Interviewer: The starting design is a nanobody against a thioredoxin family protein from Actinomycetota.

Target sequence: MRITILTQASCHACDQAKLVLSRLAADYSFRVETIGLDTDEGRALAARNGVMFAPGVLIDGVMFSYGRLSEKRLRRHLSRSAVDTPGQPGPDRRRPSAAAHHNELHK

Starting nanobody: QVQLQESGGGLVQAGGSLRLSCAASGSISTRYVMTWYRQAPGKQREWVATMLSNGYTVYASSVEGRFTLSRDNAKNTVYLQMNSLKPEDTAVYYCNLAQRRGDYWGQGTQVTVSS

Structure prediction before any mutation:
Amino acid sequence: MRITILTQASCHACDQAKLVLSRLAADYSFRVETIGLDTDEGRALAARNGVMFAPGVLIDGVMFSYGRLSEKRLRRHLSRSAVDTPGQPGPDRRRPSAAAHHNELHK
Amino acid sequence: QVQLQESGGGLVQAGGSLRLSCAASGSISTRYVMTWYRQAPGKQREWVATMLSNGYTVYASSVEGRFTLSRDNAKNTVYLQMNSLKPEDTAVYYCNLAQRRGDYWGQGTQVTVSS
Repeated sequence: MRITILTQASCHACDQAKLVLSRLAADYSFRVETIGLDTDEGRALAARNGVMFAPGVLIDGVMFSYGRLSEKRLRRHLSRSAVDTPGQPGPDRRRPSAAAHHNELHK
Repeated sequence: QVQLQESGGGLVQAGGSLRLSCAASGSISTRYVMTWYRQAPGKQREWVATMLSNGYTVYASSVEGRFTLSRDNAKNTVYLQMNSLKPEDTAVYYCNLAQRRGDYWGQGTQVTVSS
């Protein structure tokens, strides 16, 4: 799992989001990538994902939030993703019992 | 139990450099997070930088580009290299180690940057 944070200079909310990620990294495994909104890549990602305010937070390229990052909301998301990780014991998720899937997060 | 020992603080001229160390001992898991904070007199404690358990680093915007974290896993030690120091960096610097069984704090080391 890769978490991308779109940041800008002199951004208190960006620092708070980095701190949230720091706390969660003690409990969950993920990679962190920081991309400046002053770069072409950062601007393109913000435009594609509708990020209106720094920080933008993407999880595996999909917009999770922008502005203030909620630790509670992200912790809930990470807990669900760990349970649904491929190779976990459980029902066969390749059948349309929950609209899918195998290795894809269809929603 | 985990014990943290901070070192490397001192007095330095503006524009100078210091390297802080945070040595961890005791029951340290392979999944831990090491964070530096600082507190200047009369101010709230401020987050500085974090080394994630997988080696990725994140920095407060006020220090990004000037401060660098590194780690020596053989010594269970994290280093904060502080370059281009400014009087505004004057503070007591604390390290914190977080793991599933709790988090731990060092005693702090004073950094004083004179103009």

How does it sit?

Designer: All the structures and binding outcomes here come from models, not measurements. Numbering is sequential along each chain, with no antibody scheme.

The nanobody lies along a target helix and the neighbouring loop and strand. In its framework, W47 rests on target D15, K18 and L19, S61 hydrogen bonds to D15, and E64 forms a salt bridge with K18. V33 in CDR1 touches target A25 and A26.

In CDR2, T50 hydrogen bonds to target S22, N54 to the backbone of F30, and Y59, through its own backbone, to K18. Binder L52, Y56 and V58 lie against target A25, R31 and K18 respectively. This design is our first baseline.

Interviewer: Is V to F at position 33, with L to S at position 52, an improvement or a regression?

Designer: A predicted regression. Both original residues touch target A25, and the mutant has no reliable pose. Phenylalanine may crowd the helix, or serine may give up useful nonpolar contact, but the pair leaves that unresolved.

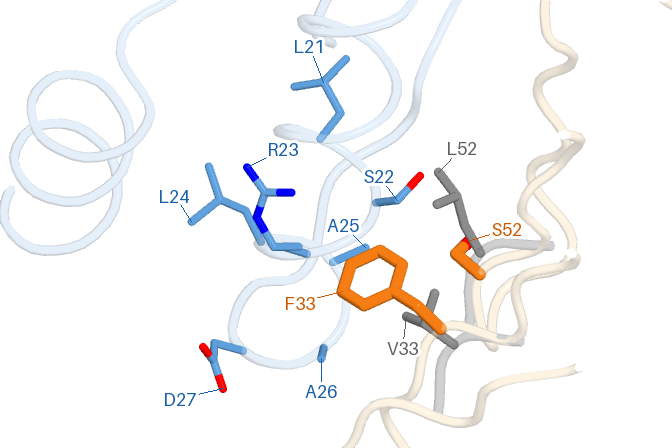
V to F at position 33 and L to S at position 52 are overlaid on the earlier pose near target A25 and A26, with old side chains gray, new ones orange and target residues blue. Dashes in these pictures mark polar contacts in a single prediction; a bond that most other predictions lack is treated as absent in the text.

Interviewer: Before I order R to L at position 31 with Y to L at position 56, does it hurt binding?

Designer: Yes, predicted binding suffers. Binder R31, in CDR1, only grazes target A25, A26, Y28 and S29, while Y56 leans on the target's own R31. The mutant cannot be placed with confidence, and either mutation could be responsible.

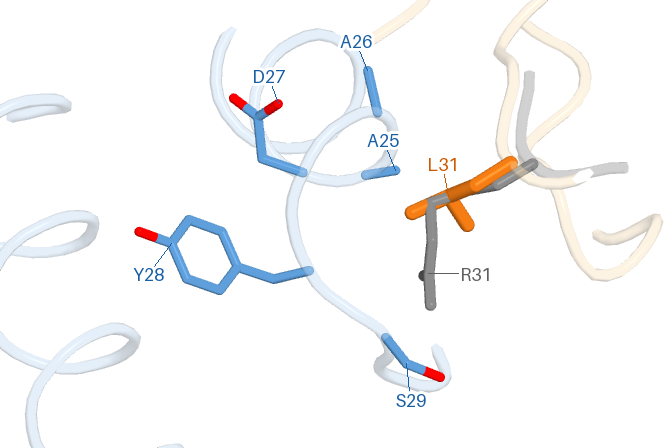
R to L at position 31 is overlaid on the earlier pose beside target A25 through S29.

Interviewer: How does Y to L at position 56 rank on its own?

Designer: Below the baseline in predicted binding, again without a dependable pose. This mutation is enough to do harm. Branched leucine may be a poor substitute for a flat ring against target R31.

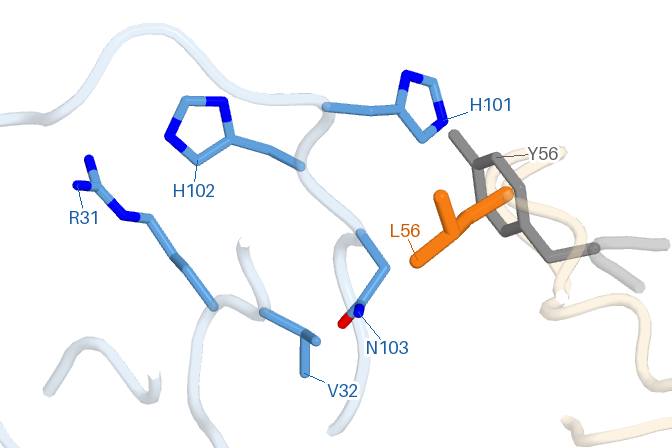
Y to L at position 56 is shown near target R31 and V32.

Interviewer: How does L to F at position 52, with Y to S at position 56, compare in affinity?

Designer: It is predicted to far outperform the baseline, and it replaces it. The pose shifts. Where L52 touches only target A25, F52 spreads across L21, S22, A25, F30 and V32. S56 trades tyrosine's contact with target R31 for packing and a backbone hydrogen bond at V32. Binder R31 also gains contact with target D27.

The ring plausibly fills a largely nonpolar patch between helix and strand while the small serine lets CDR2 approach, though the two share the credit.

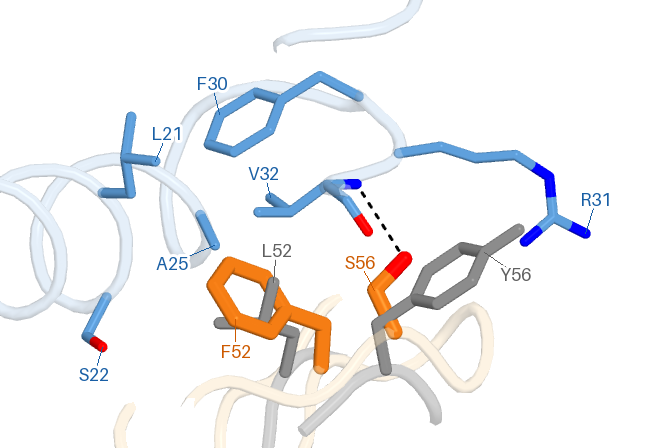
L to F at position 52 and Y to S at position 56 are shown with target L21, S22, A25, F30, R31 and V32.

Interviewer: What does R to K at position 31, with F to A at position 52, do to the bound state?

Designer: It is strongly destabilised in the model, and no convincing pose emerges. Alanine cannot cover the patch under F52, which I suspect is the main cost. Lysine keeps the charge at 31, but may also disturb arginine's contacts with target A26, D27 and Y28.

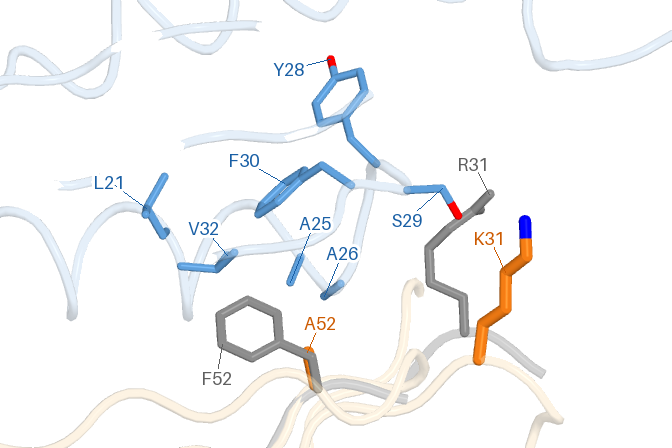
R to K at position 31 and F to A at position 52 are overlaid on the earlier pose near target L21, A25, Y28, F30 and V32.

Interviewer: Does T to L at position 50, with V to Y at position 58, improve recognition?

Designer: No, predicted recognition worsens sharply, leaving the pose uncertain. Leucine lacks the hydroxyl that T50 offers target S22, and tyrosine may be too bulky where V58 meets target K18 and V32. Either could explain it.

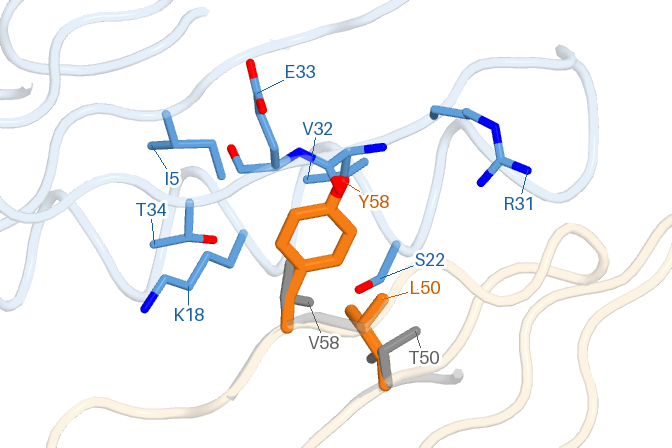
T to L at position 50 and V to Y at position 58 are overlaid on the earlier pose near target K18, S22 and V32.

Interviewer: Is R to L at position 31, alone this time, an improvement or a regression?

Designer: A predicted improvement, and it joins the baseline. Arginine touches target A26, D27 and Y28, whereas leucine settles on Y28 and S29. A compact nonpolar side chain seems to suit this loop. Its earlier partner, leucine at 56, may have masked the benefit, although the background has changed too.

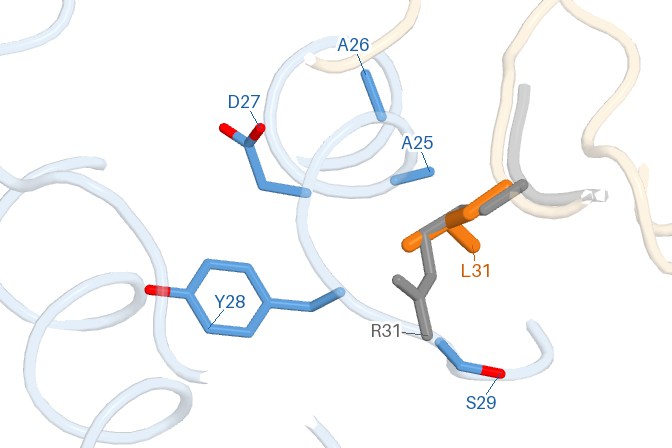
R to L at position 31 is shown near target D27, Y28 and S29, with the old binder overlaid on the new pose.

Interviewer: Would T to Q at position 50, with F to Y at position 52, hurt binding?

Designer: Yes, predicted binding suffers badly, and there is no trustworthy pose. Glutamine is longer than the threonine fitted against target S22. Tyrosine brings a hydroxyl to the patch around target L21, F30 and V32, where it may lack a partner. I cannot separate these costs.

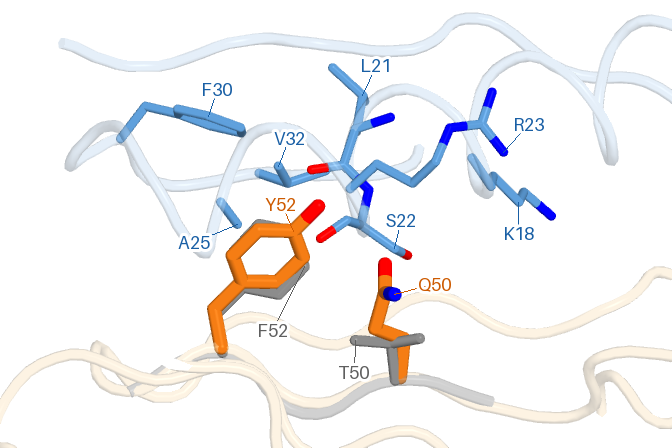
T to Q at position 50 and F to Y at position 52 are overlaid on the earlier pose near target L21, S22, F30 and V32.

Interviewer: Where does S to Y at position 56, with R to E at position 101, rank?

Designer: Far below the baseline in the predictions. The pose moves, and Y56 hydrogen bonds to target R31 and touches R31 and V32, but serine's bond to the V32 backbone is gone. In CDR3, R101 only brushes target R95, and E101 makes no lasting contact. The lost backbone bond is a plausible cause, though the charge reversal may contribute.

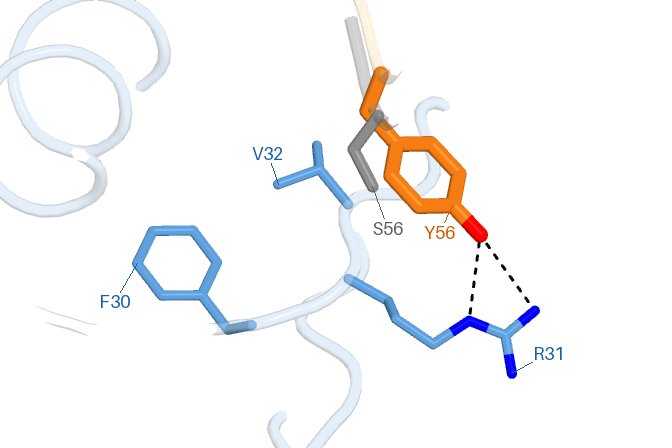
S to Y at position 56 is shown with target F30, R31 and V32.

Interviewer: How does T to S at position 30, with S to D at position 56, compare?

Designer: It closely matches the baseline in predicted affinity and is not kept. Neither residue at 30, in CDR1, has a steady contact. D56 preserves the packing and backbone bond at target V32 and adds a salt bridge to target R31, while binder R100 gains contact with target P89. The additions bring no evident gain, so a short side chain that keeps the backbone bond may be what counts.

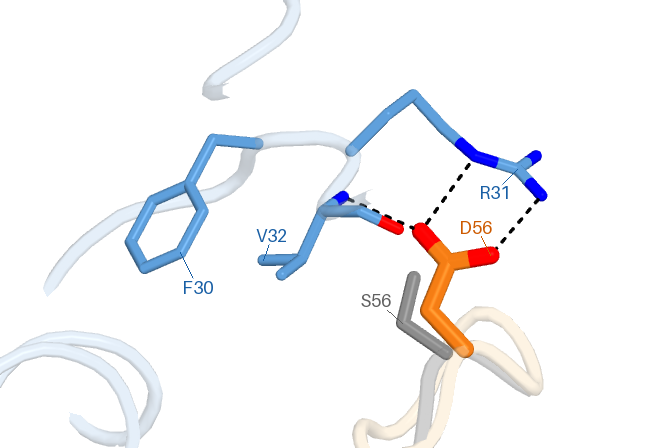
S to D at position 56 is shown with target F30, R31 and V32.

Interviewer: How does V to L at position 58, with A to L at position 98, affect the bound state?

Designer: It is predicted to be stabilised, and both mutations enter the baseline. In the current pose V58 touches only target K18, while L58 also reaches V32. In CDR3, L98 rests against target A26, which alanine hardly reaches. F52 loses its contact with target L21. Longer nonpolar side chains probably close small gaps, but neither mutation is isolated.

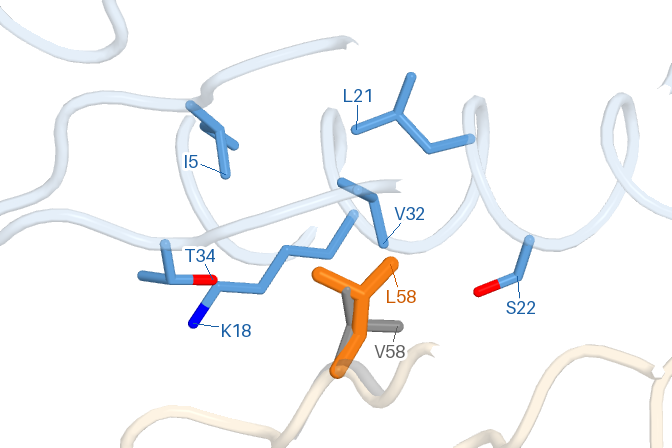
V to L at position 58 is shown with target K18, L21, S22 and V32.

Interviewer: Does L to I at position 31, with R to L at position 100, improve recognition?

Designer: No, modelled recognition is much worse, and the pose shifts. Residue 31 leaves target Y28 and S29 for R23. R100, in CDR3, has packing, a salt bridge and a backbone hydrogen bond with target D27, while L100 merely skims R23. Both grips on this end of the site are lost together.

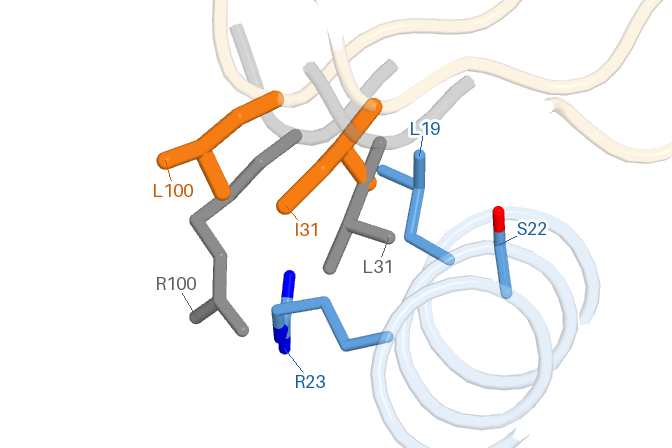
L to I at position 31 and R to L at position 100 are shown near target L19, S22 and R23, with the old binder overlaid on the new pose.

Interviewer: Is T to Q at position 50, with Q to V at position 99, an improvement or a regression?

Designer: A large predicted regression. Q50 still hydrogen bonds to target S22 but loses threonine's packing there, although binder V33 gains contact with S22. Position 99, in CDR3, only grazes target A26 either way. That suggests threonine's compact fit matters, though these modest changes do not fully explain the drop.

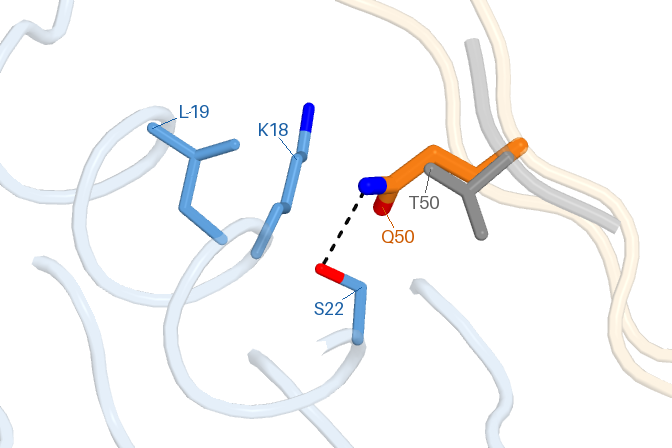
T to Q at position 50 is shown with target K18, L19 and S22.

Interviewer: Before I order R to K at position 100, does it hurt binding?

Designer: No, it is predicted to be essentially neutral, and the baseline keeps arginine. Lysine gives up the contacts with target D27 and lies against the like-charged target R93. The contacts do not explain why this costs so little, but the D27 salt bridge appears dispensable.

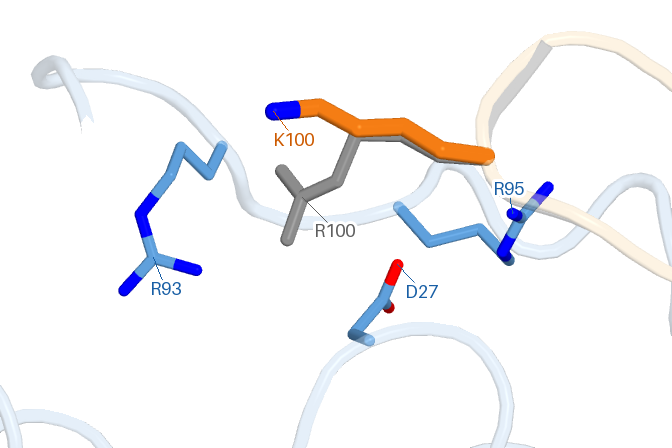
R to K at position 100 is shown with target D27, R93 and R95, with the old binder overlaid on the new pose.

Interviewer: How should L to R at position 58 be ranked?

Designer: Far below the baseline for predicted binding, with no credible pose. Leucine sits against target K18 and V32. Arginine would put a long, positive side chain beside a lysine and a nonpolar valine, probably a mismatch in both charge and shape.

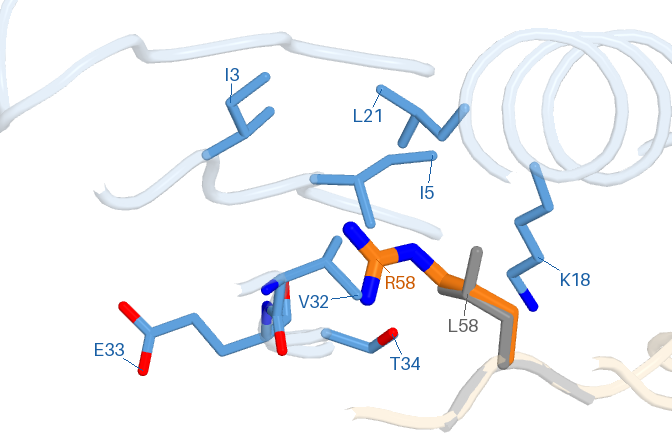
L to R at position 58 is overlaid on the earlier pose near target K18, L21 and V32.

Interviewer: How does L to R at position 31, with V to F at position 33, compare?

Designer: It falls far short in predicted affinity, and its placement is unresolved. It removes the leucine favoured against target Y28 and S29 and puts a large ring where V33 meets target A25. Crowding at 33 would fit both mutants carrying that phenylalanine, but neither tests it alone.

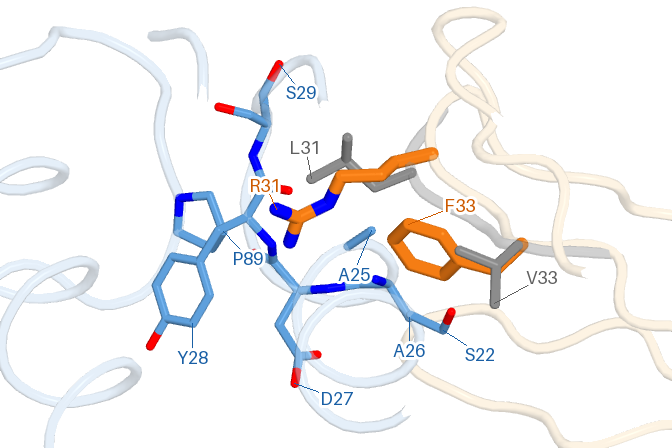
L to R at position 31 and V to F at position 33 are overlaid on the earlier pose near target A25, A26, Y28 and S29.

Interviewer: What is the impact of L to M at position 58 on the bound state?

Designer: It is destabilised in the prediction. Methionine keeps leucine's contacts with target K18 and V32 and extends to L21 and S22. Binder V33 gains target A26, but T50 loses its packing on S22. The longer, more flexible chain may intrude on its neighbour, so touching more residues need not mean fitting better.

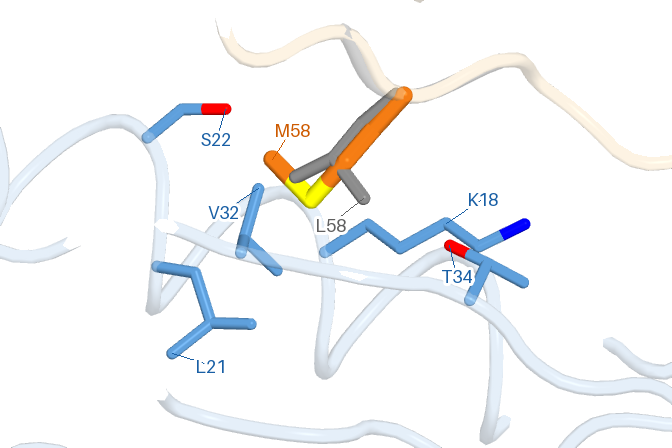
L to M at position 58 is shown with target K18, L21, S22 and V32, with the old binder overlaid on the new pose.

Interviewer: Does N to I at position 54, with T to P at position 57, improve recognition?

Designer: No, predicted recognition worsens greatly. N54 bonds to the target F30 backbone and touches target R31, whereas isoleucine only brushes that stretch. P57 loses threonine's faint contact with target V32. As the pose shifts, binder V33 gains target A26, but F52 loses F30 and S56 loses its backbone bond to V32. Removing the amide, stiffening CDR2 with proline, or both, may unseat the loop.

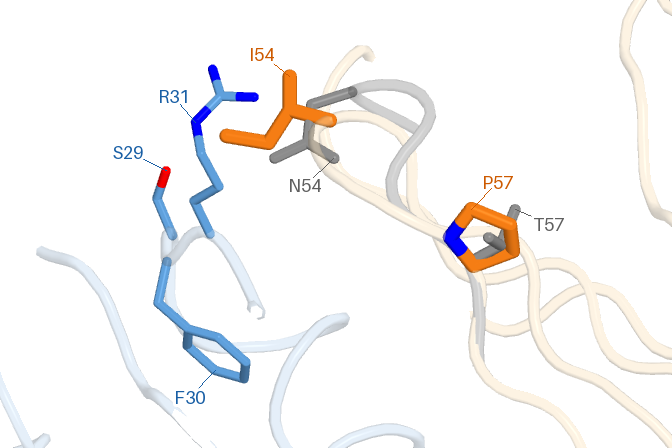
N to I at position 54 and T to P at position 57 are shown near target S29, F30 and R31, with the old binder overlaid on the new pose.

Interviewer: Which design comes out best overall?

Designer: The one carrying R to L at position 31, L to F at position 52, Y to S at position 56, V to L at position 58 and A to L at position 98. It is predicted to bind far better than the start, with a confidently modelled interface.

Final sequence: QVQLQESGGGLVQAGGSLRLSCAASGSISTLYVMTWYRQAPGKQREWVATMFSNGSTLYASSVEGRFTLSRDNAKNTVYLQMNSLKPEDTAVYYCNLLQRRGDYWGQGTQVTVSS

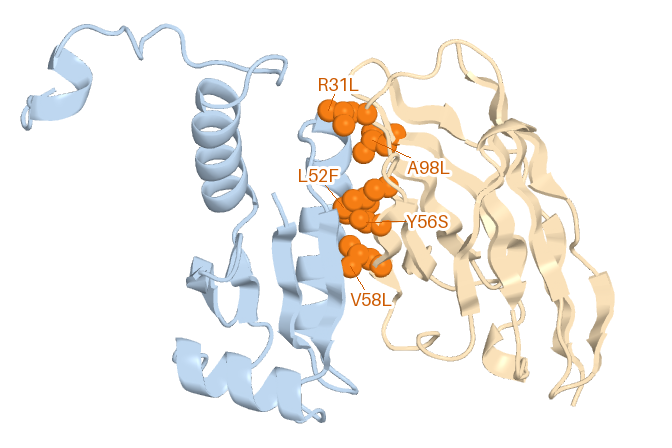
The final complex is shown with the target pale blue, the binder pale orange and the side chains that differ from the start as orange spheres.

Interviewer: What does this target want from a binder?

Designer: The predictions favour a closely fitted CDR2. That means phenylalanine at 52 between helix and strand, compact threonine at 50 against target S22, and leucine at 58 against target K18 and V32. They also favour short polar residues bonding to the target backbone, with N54 at F30 and serine or aspartate at 56 at V32.

Around that core, they favour nonpolar L31 on target Y28 and S29, V33 on A25, and L98 on A26. Position 100 accepts arginine or lysine. Binder W47, Y59, S61 and E64 hold the helix around target D15 and K18, although no mutant tests them.

The predictions argue against arginine or methionine at 58 and leucine at 56. With less certainty, because the mutations come in pairs, they also discourage bulk at 33, 50, 56 and 58, replacing F52, and disturbing CDR2 at 54 and 57.